Engineer: The target is a 3-demethylubiquinone-9 3-methyltransferase from Hyphomicrobiales, or possibly one domain of it: MKVLANIDFDGDCREAFTSYAEIVGGEIKAMISHRDMPGMAGDVQEDQKDRIIHAWIDIGDQALMGQDMQDFSGRKGMGVTVAADTKDEAKRIFDALADGGSVQIPFGEQPWSKGFGLLNDRWGVTWVIDTADAA

The starting design is a 68-residue minibinder: SKELLKVLIRIYNKLVIRGVMRGMTQEEIVKILNPVFDKVIERVKREPMTDEEIEKLAEKLFEEAVNS

Here is the predicted structure of the unmutated complex.
């Protein structure tokens, strides 16, 4: 059994997932648009053909999926957690994801974590960045 | 139609997941799925199909193509 997150966008999926793969050291396994499947969608307008049907990043033995949702109505009550191995790595990831976005909780020490922060990235995705190592 | 497109995209995503988990590249997946969905769309144009019937046909054709 595998459990995988899926993140919906309204046109930004390619740009966001390309950035995520670079930041977390992931590998893009799929980035499929309507243009890659020309027969499937009869009436897809030219300016919609580059929207992403399916995106997939491998991150070690884990993965993220995404798409440009046809009926996108926003994201509510959901976010992605990255628990980096070290505080320095967590800080680097936090700063990279926060670039162009907004910070909800500045990255720093908490009673439960040596390094923790909460942000919304520039595509409106919410991230919790934590440090996995207790030492 | 827009409703058919939503169904086809849902099934497409399911089959992409299967392909990636089997170690297929995007190029291999798309090469298989393009003809599969062309056949599914042609069948749907000839006679009405339920969402379940569409999904079963697409899965069957995908597995046949992967195993050939």
């Amino acid at each position: 059994m595998k459990v995988l997150a899926n993140i919906d966008f309204d046109g930004d999926c390619r740009e966001a997932f390309t950035s995520y793969a670079e930041i977390v050291g992931g590998e893009i396994k799929a980035m499929i648009s309507h243009r890659d499947m020309p027969g499937m969608a009869g009436d897809v307008q030219e300016d919609q053909k580059d929207r992403i049907i399916h995106a997939w990043i491998d991150i070690g033995d884990q993965a993220l999926m995404g798409q440009d949702m046809q009926d996108f109505s926003g994201r509510k009550g959901m976010g992605v957690t990255v628990a980096a191995d070290t505080k320095d790595e967590a800080k680097r990831i936090f700063d990279a994801l926060a670039d162009g976005g907004s910070v909800q909780i500045p990255f720093g020490e908490q009673p439960w974590s040596k390094g923790f922060g909460l942000l919304n990235d520039r595509w409106g995705v919410t991230w919790v960045i934590d440090t996995a190592d207790a030492a | 139609s827009k409703e058919l497109l939503k169904v086809l995209i849902r099934i497409y995503n399911k089959l992409v997941i299967r392909g990636v988990m089997r170690g297929m590249t995007q190029e291999e997946i798309v090469k298989i799925l393009n003809p599969v969905f062309d056949k599914v769309i042609e069948r749907v144009k000839r006679e009405p199909m339920t969402d379940e019937e569409i999904e079963k046909l697409a899965e069957k054709l995908f597995e046949e193509a992967v195993n050939s």

Where do they meet?

Analyst: The binder's first two helices lie across target strands carrying Ile32, Ile53, His54, Trp56 and Gln67, and a loop carrying Met37 and Met40. Much of the contact is nonpolar, with hydrogen bonds from binder residues Asn13, Gln26 and Asn34. All structures and outcomes here are computed predictions, not laboratory measurements.

Engineer: What happens with Leu5 to Ile and Lys6 to Ile, in the binder's first helix?

Analyst: The candidate ranks worse. Ile5 picks up contact with target Asp43, but Lys6's salt bridge to target Asp71 is gone, leaving Ile6 against target Gln70. Binder Tyr12 also loses target Met40. The missing charge pair is a plausible cost.

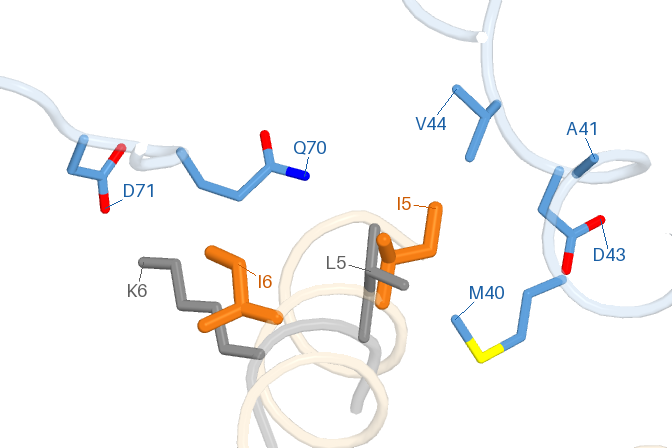
Leu5 to Ile and Lys6 to Ile near target Met40, Asp43, Gln70 and Asp71, with old side chains gray, new ones orange and target residues blue. Each close-up shows one of several predicted models, with close polar atoms joined by dashes; the discussion ignores those that don't recur across predictions.

Engineer: And Asn13 to Gln with Val20 to Ile, in the same helix?

Analyst: This ranks better and becomes the working design. Gln13 keeps the hydrogen bonds to the target's Ile53 backbone and Gln67, gives up the one to His54, and adds packing against Ile53. Ile20 rests on target Trp56, as valine did. Each is a carbon larger and may fit more snugly, though their contributions can't be separated.

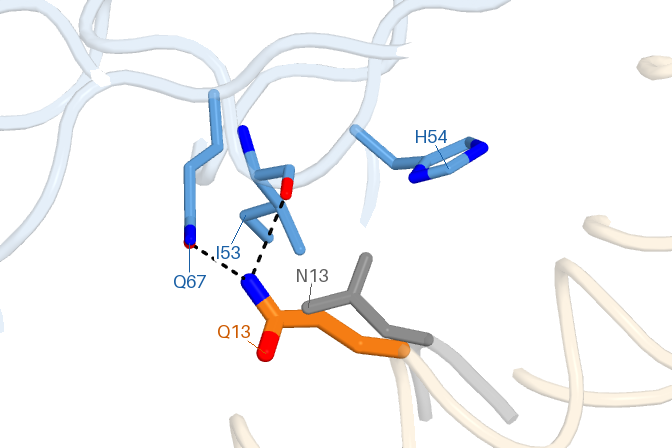
Asn13 to Gln beside target Ile53, His54 and Gln67.

Engineer: What about Leu5 to Trp, with Gln26 to Leu in the second helix?

Analyst: The predicted effect is strongly negative. Trp5 adds target Met40 to leucine's contact with Val44. Leu26 still touches target Ile32, but its hydrocarbon side chain cannot replace glutamine's hydrogen bond to the target's Met31 backbone. That loss may outweigh the added packing.

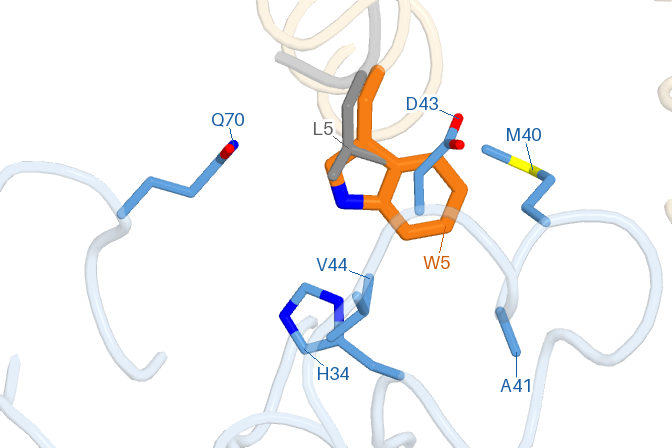
Leu5 to Trp near target Met40 and Val44.

Engineer: Suppose we pair Gln13 to Phe with Gln26 to Arg?

Analyst: That ranks far worse. Both glutamines bond to target backbone in the working design, so they may help position the helices. The candidate's placement is too uncertain to say what either new residue touches.

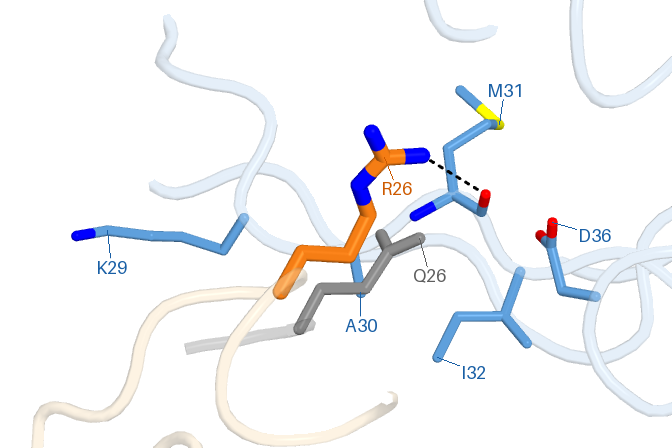
Gln26 to Arg near target Ala30, Met31 and Ile32.

Engineer: How do Gln26 to Asp and Asn34 to Phe fare, both in the second helix?

Analyst: They rank much worse. The shorter Asp26 touches target Ala30, losing Ile32 and the Met31 backbone bond. Phe34 meets target Pro38, where asparagine met Met37, and binder Ile41 picks up target Gly39. The changed partners suggest that the helix shifts.

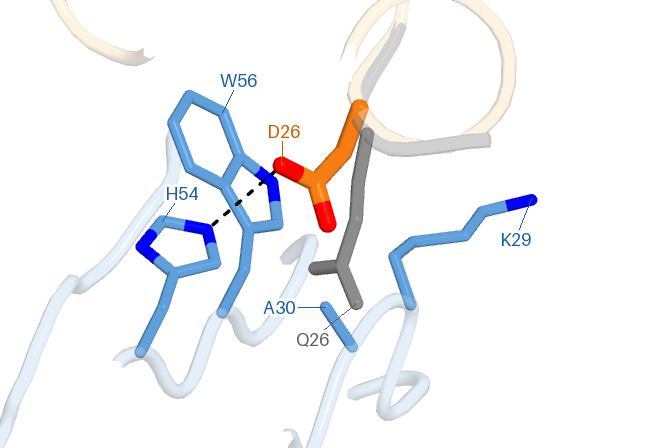
Gln26 to Asp near target Lys29 and Ala30, with the old binder overlaid on the new pose.

Engineer: And Gln13 to Phe with Ile20 to Val?

Analyst: The predicted effect is negative and large. Phe13 lies against target His54, but its ring cannot make glutamine's hydrogen bonds to Ile53 and Gln67. Val20 keeps target Trp56, so position 13 is the likelier cause.

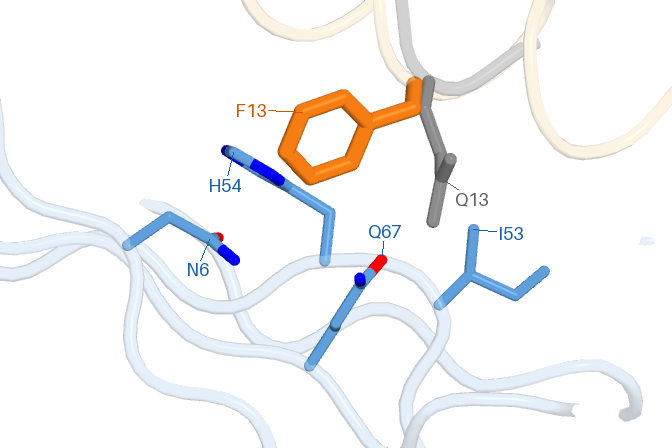
Gln13 to Phe among target Ile53, His54 and Gln67.

Engineer: What about Ile17 to Val and Ile20 to Val, a turn apart in the first helix?

Analyst: The candidate ranks worse. Val17 retains target His54 and Met65, and Val20 retains Trp56. Unchanged partners leave the drop unexplained, although smaller side chains may pack more loosely.

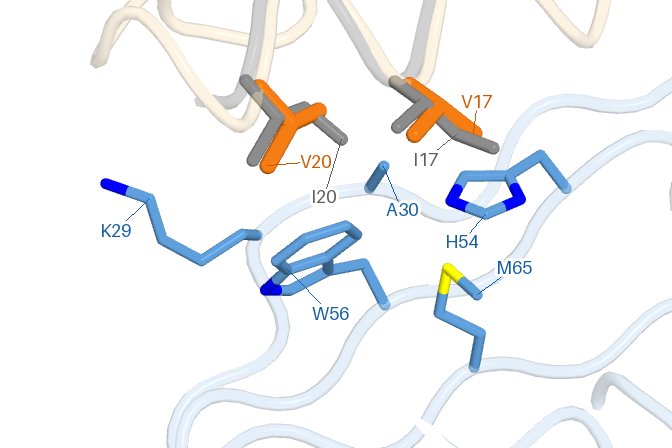
Ile17 to Val and Ile20 to Val facing target His54, Trp56 and Met65.

Engineer: Next, Gln13 to Tyr, with Leu33 to Trp in the second helix?

Analyst: This pair ranks far worse, with no reliable placement on the target. Leu33 only grazes target Met37 in the working design, whereas Gln13 bonds to target Ile53 and Gln67. As with phenylalanine, a ring may suit position 13 poorly, but tryptophan's bulk could also contribute.

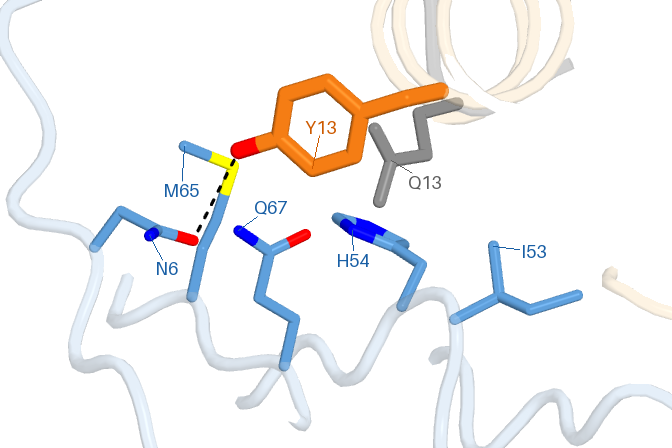
Gln13 to Tyr near target Ile53, His54 and Gln67.

Engineer: What do Tyr12 to Arg and Asn34 to Glu do?

Analyst: Their predicted effect is strongly negative. Tyr12 nestles among target Ile32, Met37, Met40 and Ile53. Arg12 gains a hydrogen bond to target His34, but loses Ile32 and brings a charge into greasy surroundings, which is probably costly. Glu34 trades target Met37 for Pro38. Binder Val30 and Leu33 settle on Met37, while binder Ile41 leaves Met40.

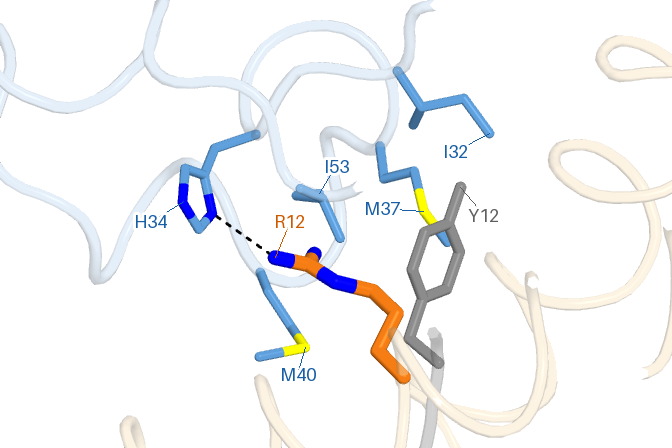
Tyr12 to Arg among target Ile32, His34, Met37, Met40 and Ile53.

Engineer: And Leu5 to Tyr with Gln26 to Tyr?

Analyst: Together they rank much worse. Tyr5 adds a hydrogen bond to target His34 and packing on Met40, while Tyr26 spreads over target Lys29, Ala30 and Ile32. However, the Met31 backbone bond disappears, and binder Gln13 stops packing on target Ile53. The new contacts appear not to compensate.

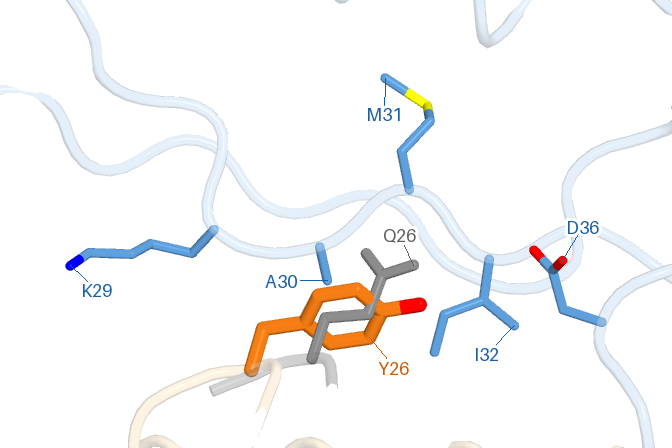
Gln26 to Tyr beside target Lys29, Ala30, Met31 and Ile32.

Engineer: How about Ile20 to Met, with Phe37 to Leu in the second helix?

Analyst: The predicted effect is negative. Met20 keeps target Trp56 and extends to Lys29 and Ala30. Binder Phe37 covers target Met37 and Met40, but leucine merely brushes Pro38, and binder Lys6 loses its salt bridge too. Aromatic rings pack well against methionine, so removing this one may hurt.

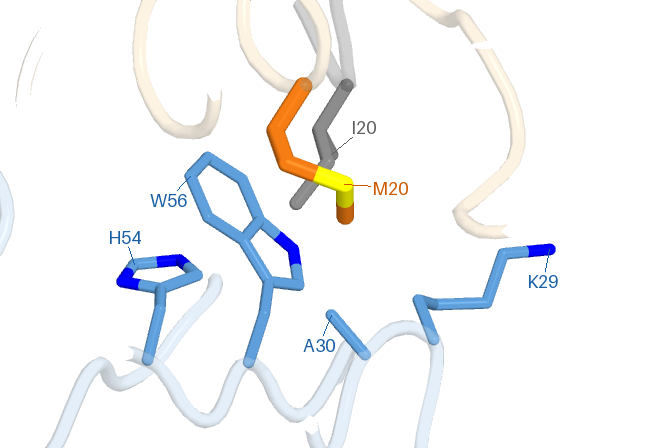
Ile20 to Met near target Lys29, Ala30 and Trp56.

Engineer: What follows from Ile17 to Val with Gln26 to Met?

Analyst: A far worse ranking. Val17 holds no consistent contact, where isoleucine touches target His54 and Met65. Met26 leaves target Met31 and Ile32 for Lys29, Ala30, His54 and Trp56, and binder Val16 loses Ile32. Val17 keeps its partners when paired with Val20, so losing Gln26 may be what lets the binder slide.

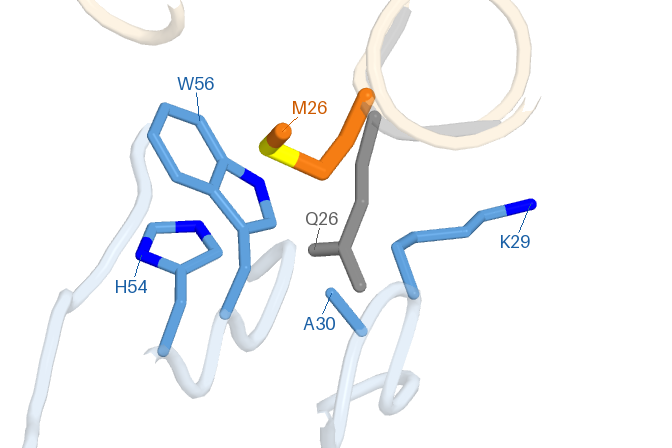
Gln26 to Met near target Lys29, Ala30, His54 and Trp56, with the old binder superimposed on the new pose.

Engineer: And Ile20 to Met alongside Met21 to Gly?

Analyst: The predicted effect is strongly negative. Met20 again reaches target Lys29, Ala30 and Trp56, but Gly21 has no side chain to replace methionine's contact with target Lys2. Glycine also tends to destabilize helices, which could explain a larger drop than with Met20 and Leu37.

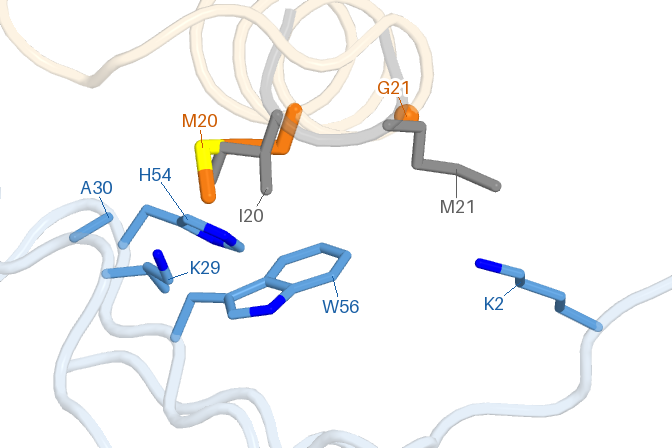
Ile20 to Met and Met21 to Gly near target Lys2, Lys29, Ala30 and Trp56.

Engineer: What about Ile9 to Thr and Ile17 to Leu, both in the first helix?

Analyst: That candidate ranks far worse. The smaller, more polar Thr9 touches target Gln70 in place of His34 and Met40. Leu17 keeps target His54 and swaps Met65 for Trp56. Lost nonpolar packing at position 9 is one possible reason.

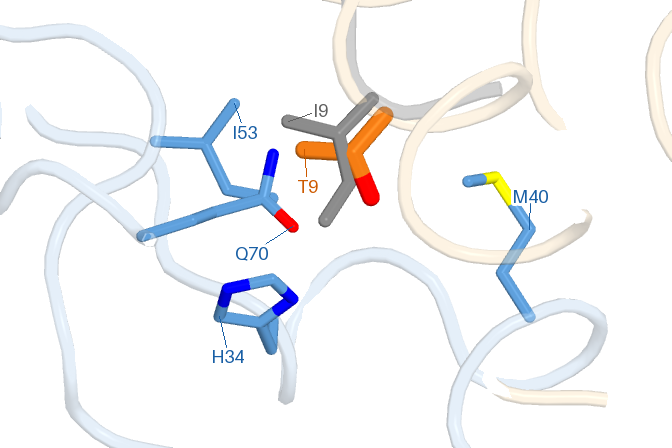
Ile9 to Thr near target His34, Met40 and Gln70.

Engineer: And Ile9 to His with Ile20 to Val?

Analyst: Here the predicted effect is large and negative. His9 packs against target Ile53 and Gln70 and hydrogen-bonds to the latter, but leaves His34 and Met40. Val20 stays on target Trp56. Taken with threonine, this suggests position 9 prefers a nonpolar side chain, even when a hydrogen bond is available.

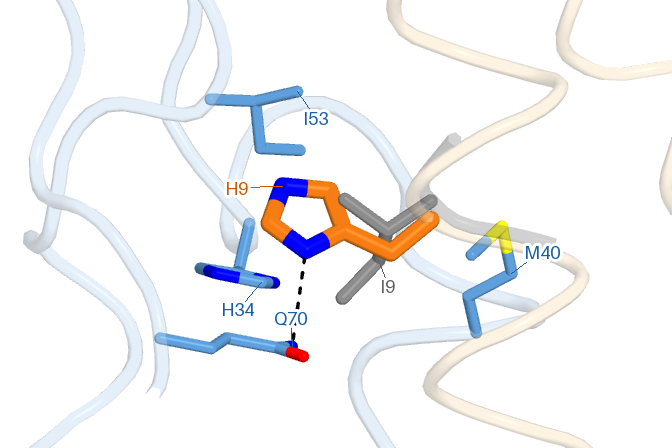
Ile9 to His among target His34, Met40, Ile53 and Gln70.

Engineer: How does Tyr12 to Phe with Ile17 to Asp fare?

Analyst: It ranks better and becomes the working design. Phe12 keeps tyrosine's nonpolar partners without the hydroxyl. Asp17 turns packing on target His54 into a hydrogen bond and touches Trp56 in place of Met65. Binder Gln13 shifts its packing from target Ile53 to His54, while binder Ile9 gains Ile53 and Ile20 gains Lys29. A carboxylate can complement histidine, and phenylalanine suits a greasy pocket, so either substitution could be responsible.

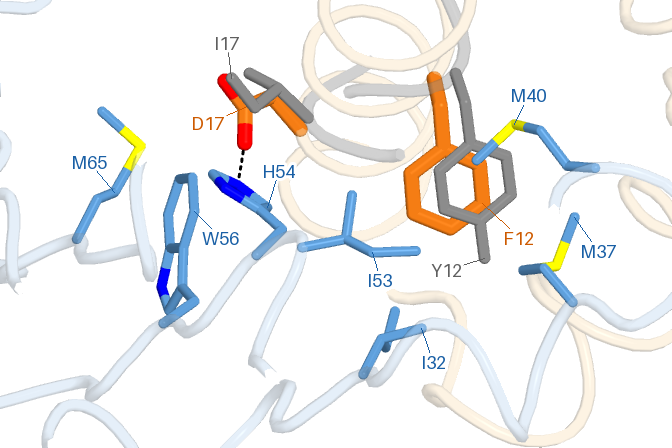
Tyr12 to Phe and Ile17 to Asp beside target Ile32, Met37, Met40, Ile53, His54 and Trp56.

Engineer: Which design comes out best overall?

Analyst: That one, carrying Tyr12 to Phe, Asn13 to Gln, Ile17 to Asp and Val20 to Ile. It ranks far better than the start, and its interface is predicted with confidence.

Its sequence is: SKELLKVLIRIFQKLVDRGIMRGMTQEEIVKILNPVFDKVIERVKREPMTDEEIEKLAEKLFEEAVNS

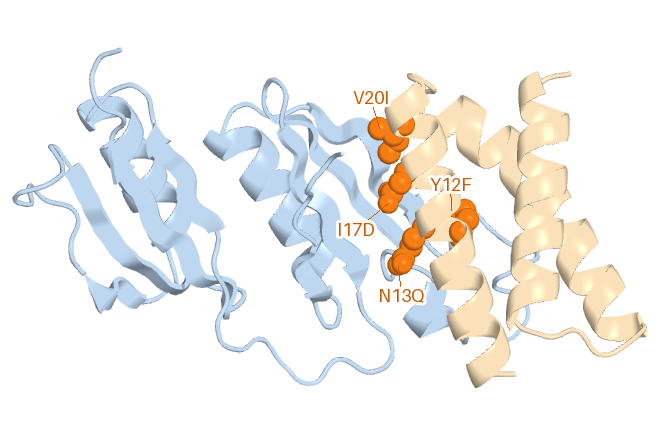
The final complex, with the target pale blue, the binder pale orange and side chains that differ from the start as orange spheres.

Engineer: So what does this target want from a binder?

Analyst: The predictions favor a nonpolar core with well-placed polar groups, though paired substitutions make each position's role an inference. The core has an uncharged ring at binder position 12 among target Ile32, Met37, Met40 and Ile53, Phe37 over those methionines, isoleucine at 9, and Ile20 and Met21 against target Trp56.

For polar contacts, they favor binder Gln13 bonding to the target's Ile53 backbone and Gln67, Gln26 to the Met31 backbone, Asn34 to the Asp36 backbone, Asp17 to His54, and Lys6 pairing with Asp71.

They disfavor candidates that replace Gln26, put a ring at 13, a charge at 12, a polar residue at 9 or glycine at 21, or shrink Phe37. Extra contact elsewhere does not make up for losing a backbone hydrogen bond in these predictions.